User: A phenylalanine in a target loop stands out at this binding site. How does the nanobody meet it?

The target is an archaeal CoA-binding domain-containing protein: MPLTSDDDIRSLLDVETIAVVGCSTTPGKAAHEIPAYLQRQGYEIVPINPFAEEILGVRAYDSLADVDQAIDLVDVFRPSEEVPSIVDEVLARHEARGDVEALWLQLGITHEATARAEEAGIRVVQDKCLKVEHQRLRG

The starting nanobody is: QLQLVESGGGLVQAGGSMRLSCAASGSIINVVMGWHRQAPGKQRELVAAILNDRTHYDDSVKGRFTISRDNTKNTVYLQMNSLKVEDTAVYYCARKELGPSRPRYWGQGTQVTVSS

Folding the sequences together gives this model.
Amino acid sequence: MPLTSDDDIRSLLDVETIAVVGCSTTPGKAAHEIPAYLQRQGYEIVPINPFAEEILGVRAYDSLADVDQAIDLVDVFRPSEEVPSIVDEVLARHEARGDVEALWLQLGITHEATARAEEAGIRVVQDKCLKVEHQRLRG
Amino acid sequence: QLQLVESGGGLVQAGGSMRLSCAASGSIINVVMGWHRQAPGKQRELVAAILNDRTHYDDSVKGRFTISRDNTKNTVYLQMNSLKVEDTAVYYCARKELGPSRPRYWGQGTQVTVSS
Repeated sequence: MPLTSDDDIRSLLDVETIAVVGCSTTPGKAAHEIPAYLQRQGYEIVPINPFAEEILGVRAYDSLADVDQAIDLVDVFRPSEEVPSIVDEVLARHEARGDVEALWLQLGITHEATARAEEAGIRVVQDKCLKVEHQRLRG
Repeated sequence: QLQLVESGGGLVQAGGSMRLSCAASGSIINVVMGWHRQAPGKQRELVAAILNDRTHYDDSVKGRFTISRDNTKNTVYLQMNSLKVEDTAVYYCARKELGPSRPRYWGQGTQVTVSS
């Protein structure tokens, strides 16, 4: 079951590197503003967007598999119907690299396919805004 | 060798429409196909891109330009409506395979000139 308790969510805020699937180049969109907030809070943001070379002043990657550094948490800003394929990418990376301890689906995003990530030991949060939770629990 | 052949450029009056085509020598499935433009004295900039069914547009062209594809012809199109003088540029077709350190391949470019 996806995590809902404050203690569990707080523990996920202690990560260092967040890969953002569906990170936007467009200021004003949630998929831009929330990663920008997290970057200002000291998180290492790794944007995943095959249409961009750079987002938030850092290199953007085409996919999770391409990322050169360890990823602690995968933060998702893609529609719910894409979640099964994103879980496939997360599981492939987790198996190959041994990283990705958490999968976070942003506000309005849920899918039963996240159960596959939980079966692999990846902690899941869904339908919650990472910025709101950070402000509430750290802020 | 991968080849990208643009066509459809030319002179058009402001407010008019034009369609660009880019025929690729190989499959365009699961690759990023895009249109970039370079106006005189400016850097080449992304205009629109497509990856399978996902599309992306620069804000300056949203609502006026539409990128589409025909996988059976390995061809990508850029429909340009409500053209402005500011859209005048050389338009380049681009192809990028997904994966680490994959280079972007370019066509030779086609001139689009929008007159007032």

Expert: All structures and binding effects here are computed predictions, not experimental measurements. Numbering is sequential along each chain rather than by an antibody scheme.

That residue is target Phe51, surrounded by binder Val32 from CDR1 and Ala49, Leu51, Arg54 and His56 from CDR2. In CDR3, binder Lys96 and Arg104 form salt bridges with target Asp62 and Glu53, respectively. Each round compares a substitution with the parent, the best design so far.

User: What does L98Y do in CDR3?

Expert: It gives a predicted loss. Binder Leu98 rests against target Asp62, whereas the tyrosine variant has no reliable pose. The ring may be hard to accommodate there.

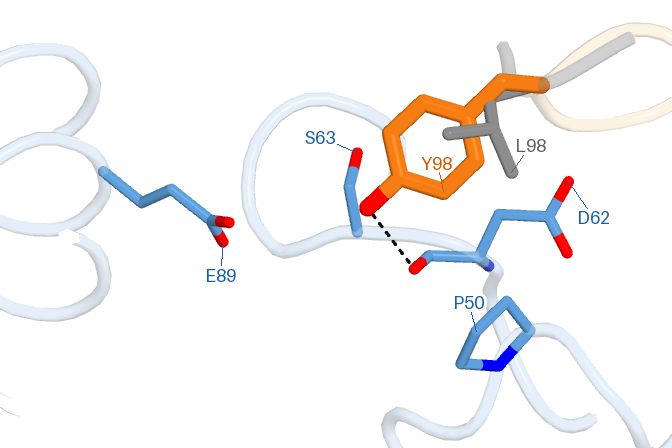
L98Y, with the old side chain gray, the new one orange, and target Pro50, Asp62, Ser63 and Glu89 blue. In every panel, a dashed line is a polar contact in that particular model; only those that persist from model to model count as bonds in the text.

User: And L51Y in CDR2?

Expert: It underperforms in silico. Binder Leu51 makes nonpolar contact with target Pro50 and Phe51, and with tyrosine the nanobody cannot be placed confidently. Extra bulk or the hydroxyl may spoil that fit.

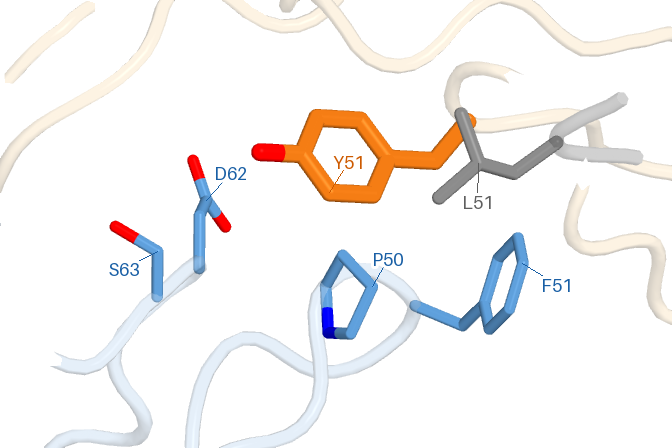
L51Y beside target Pro50, Phe51, Asp62 and Ser63.

User: What about K96F in CDR3?

Expert: The modelled interface deteriorates. Phenylalanine cannot replace the salt bridge from binder Lys96 to target Asp62, which may be why no convincing pose emerges.

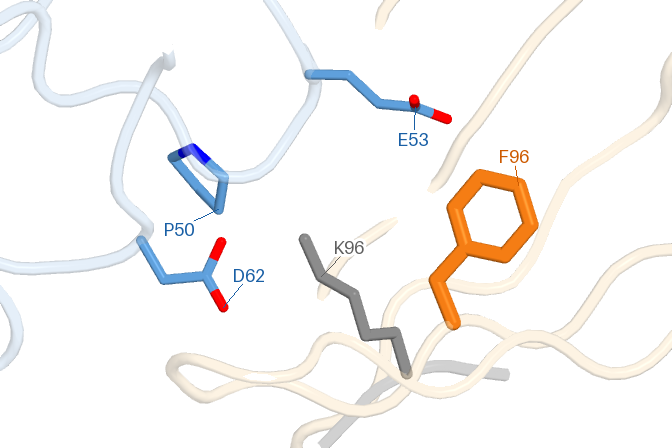
K96F with target Pro50, Glu53 and Asp62.

User: How does I29T in CDR1 fare?

Expert: It brings a predicted gain and becomes the parent. Neither isoleucine nor the smaller, polar threonine touches the target steadily. Elsewhere, binder Arg54 now lies against target Pro50, binder Lys96 hydrogen-bonds to that proline's backbone, and the backbone of binder Pro100 hydrogen-bonds to target Arg59. The effect seems indirect, and the contacts do not show how it arises.

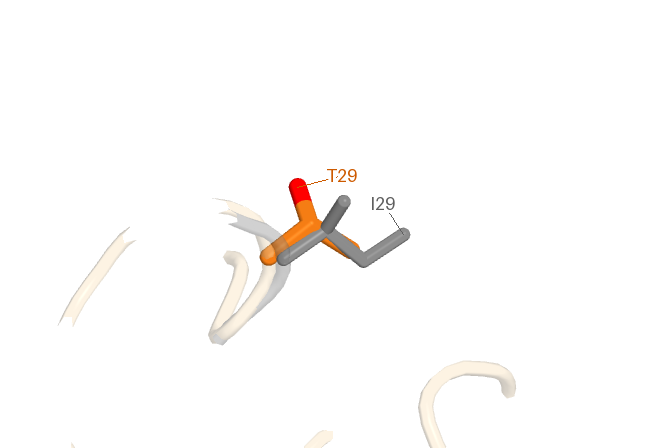
I29T, with no target residue near enough to draw.

User: What happens with R102K in CDR3?

Expert: The predicted loss is large. In the parent, binder Arg102 forms salt bridges with target Glu53 and Asp62, leans on the latter, and hydrogen-bonds to the backbones of target Ala52 and Ala60. Lysine holds no steady contact, and the hydrogen bonds gained with I29T vanish too. Charge alone appears insufficient, probably because arginine's broad guanidinium group can bridge partners that lysine's amine cannot span.

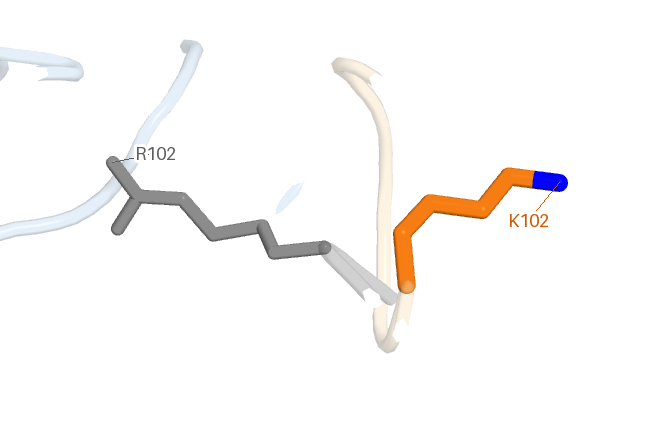
R102K, with the old binder laid onto the new pose and no target residue close enough to draw.

User: And L98I?

Expert: This substitution underperforms the parent in silico. Isoleucine sits against target Asp62 just as leucine does, so the contacts leave the difference unexplained.

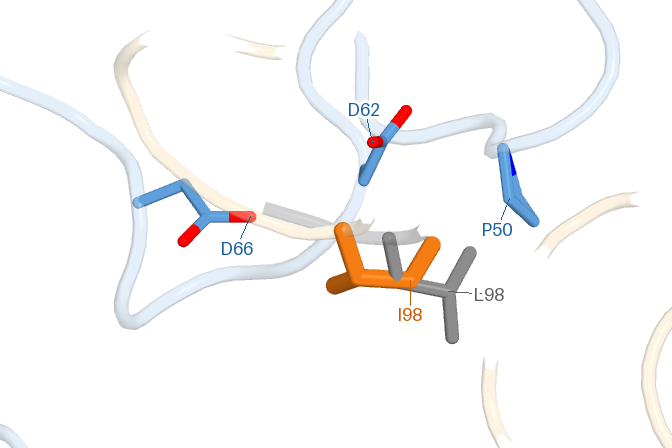
L98I near target Pro50, Asp62 and Asp66.

User: What does K96R do?

Expert: The modelled interface improves greatly, and K96R joins I29T in the parent. Binder Arg96 keeps lysine's salt bridge to target Asp62 and its hydrogen bond to the backbone of target Pro50. Meanwhile, binder Arg102 gains a hydrogen bond to the backbone of target Asn49 and is no longer close to the like charge of target Arg59. Arginine may hold the same partners in a geometry that seats CDR3 better.

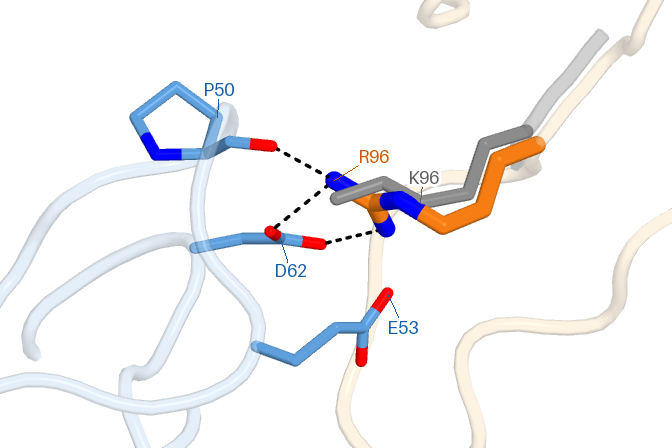
K96R with target Pro50, Glu53 and Asp62.

User: How about V32Y in CDR1?

Expert: It underperforms badly in silico. Binder Val32 nestles against target Phe51, while tyrosine leaves the pose uncertain. The cluster around the target's ring probably lacks room for so large a side chain.

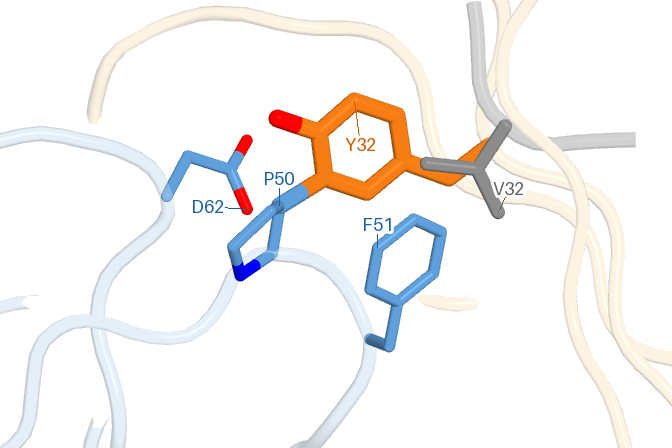
V32Y beside target Pro50, Phe51 and Asp62.

User: What comes of L98E?

Expert: A large predicted loss. Leucine's contact with target Asp62 gives way to a complex with no dependable pose, plausibly because glutamate puts one negative charge beside another.

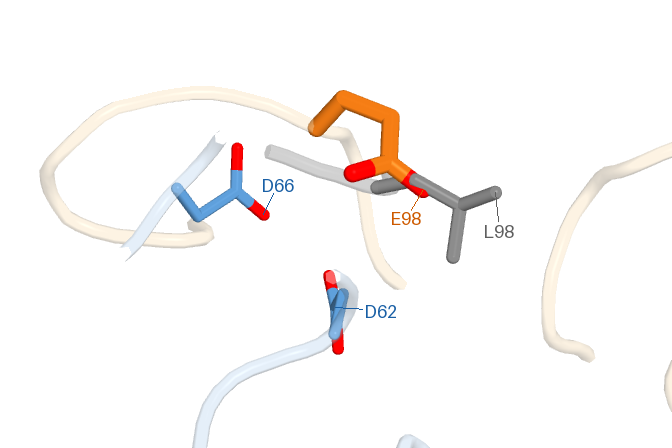
L98E laid onto the earlier design's pose, with target Asp62 and Asp66.

User: And the opposite charge, L98R?

Expert: The modelled interface deteriorates sharply. Arginine only grazes target Asp62 and Ser63, losing leucine's packing without forming a salt bridge. Together with tyrosine, isoleucine and glutamate, this suggests that binder position 98 depends on leucine's particular shape, despite its acidic neighbor.

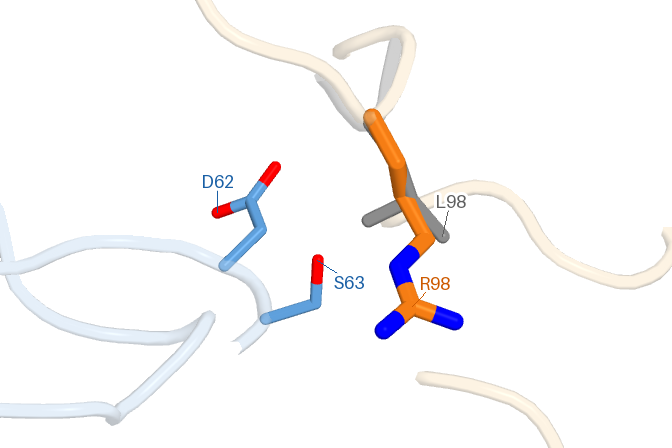
L98R near target Asp62 and Ser63.

User: What about R96S?

Expert: It produces a large predicted loss. Binder Arg96 engages target Asp62 and the backbone of target Pro50, but the serine variant cannot be positioned reliably. As with phenylalanine, the likely problem is the absence of a long, positively charged hydrogen-bond donor.

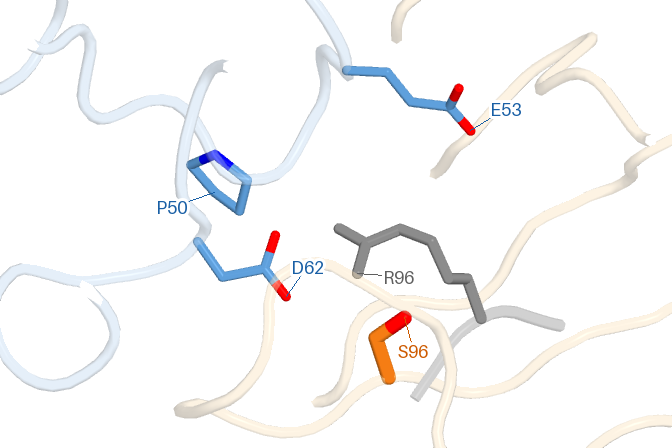
R96S with target Pro50, Glu53 and Asp62.

User: How does G99Y in CDR3 turn out?

Expert: It underperforms by a wide margin in silico. Tyrosine keeps the hydrogen bond from glycine's backbone to target Asp62 and adds packing against target Arg59 and Asp66. However, binder Pro100 loses its hydrogen bond to target Arg59, and binder Arg102 loses its bond to target Asn49 and its packing against target Asp62. The ring seems to gain its contacts at the expense of the rest of the loop.

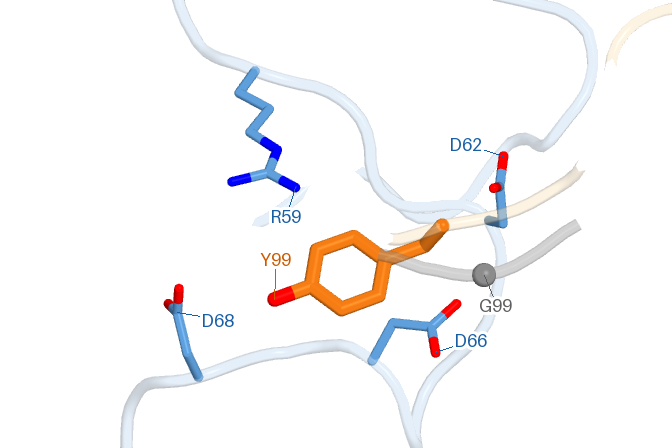
G99Y among target Arg59, Asp62, Asp66 and Asp68.

User: What does R54L do in CDR2?

Expert: The modelled interface deteriorates markedly. Binder Arg54 lies against target Pro50 and Phe51, close to the like charge of target Arg78. Leucine removes that charge but keeps only the Phe51 contact, and binder Arg102 stops packing against target Asp62. Arginine's reach may be worth more than any repulsion costs.

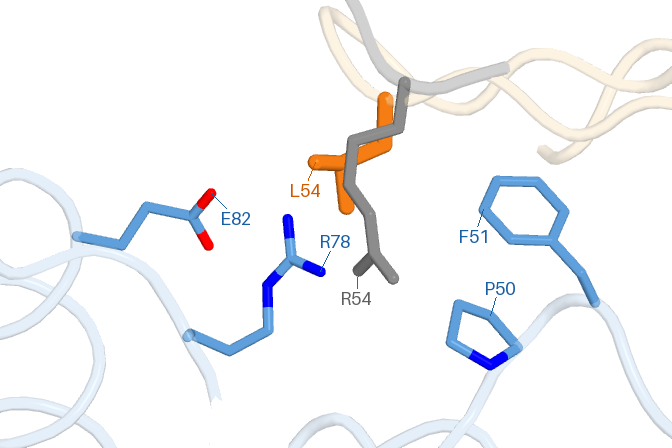
R54L with target Pro50, Phe51, Arg78 and Glu82.

User: And P100E in CDR3?

Expert: This round gives a large predicted loss. The backbone of binder Pro100 hydrogen-bonds to target Arg59. Glutamate could in principle pair with that arginine, yet no trustworthy pose results. Proline's rigidity may help shape the loop.

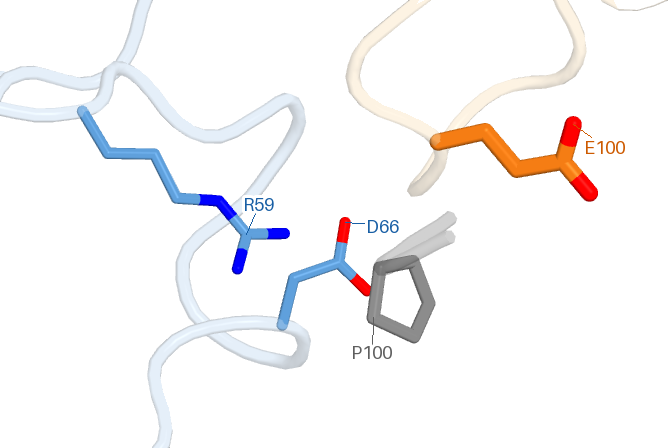
P100E laid onto the earlier design's pose, with target Arg59 and Asp66.

User: What about P100Y?

Expert: It heavily underperforms in silico. Tyrosine merely brushes target Asp62, and the hydrogen bond to target Arg59 is gone. Binder Arg102 also loses its bonds to the backbones of target Asn49 and Ala52, and its packing against target Asp62. Both replacements fit the idea that proline holds CDR3 in a suitable shape.

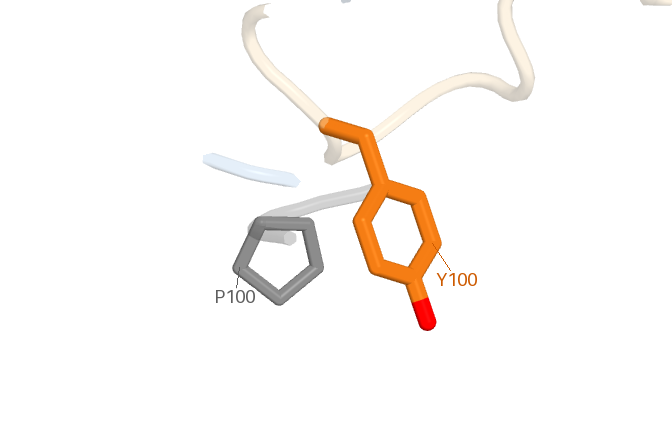
P100Y, with the old binder laid onto the new pose and no target residue near enough to draw.

User: Which design is best overall, and what does this target want from a binder?

Expert: The best is I29T/K96R, a large predicted gain over the start, with a moderately confident modelled interface.

Its sequence is: QLQLVESGGGLVQAGGSMRLSCAASGSITNVVMGWHRQAPGKQRELVAAILNDRTHYDDSVKGRFTISRDNTKNTVYLQMNSLKVEDTAVYYCARRELGPSRPRYWGQGTQVTVSS

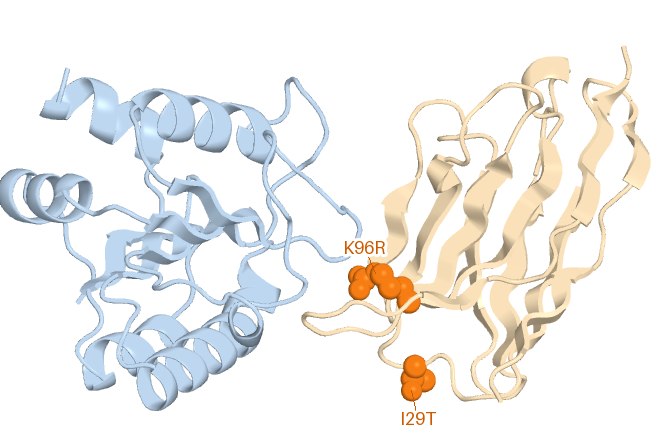
The whole final complex, with the target pale blue, the binder pale orange and the I29T/K96R side chains as orange spheres.

The predictions favor a close fit around target Pro50 and Phe51, supplied by binder Val32, Ala49, Leu51, Arg54 and His56. They prefer aliphatic side chains to tyrosine at binder positions 32 and 51, and arginine to leucine at 54. Away from the contacts, they prefer threonine to isoleucine at 29.

Facing target Glu53, Asp62 and the nearby backbone, they favor arginine over lysine at binder positions 96 and 102, combining salt bridges with hydrogen bonds. Binder Arg104 adds a salt bridge, though like Ala49 and His56 it is untested. Within CDR3, they favor Leu98 for packing, with small Gly99 and rigid Pro100 probably preserving the loop's shape.

They disfavor aromatic rings at binder positions 96 and 98 to 100, serine at 96, isoleucine or either charge at 98, and glutamate at 100. They also argue against trading the contacts of binder Arg102 for extra packing nearby.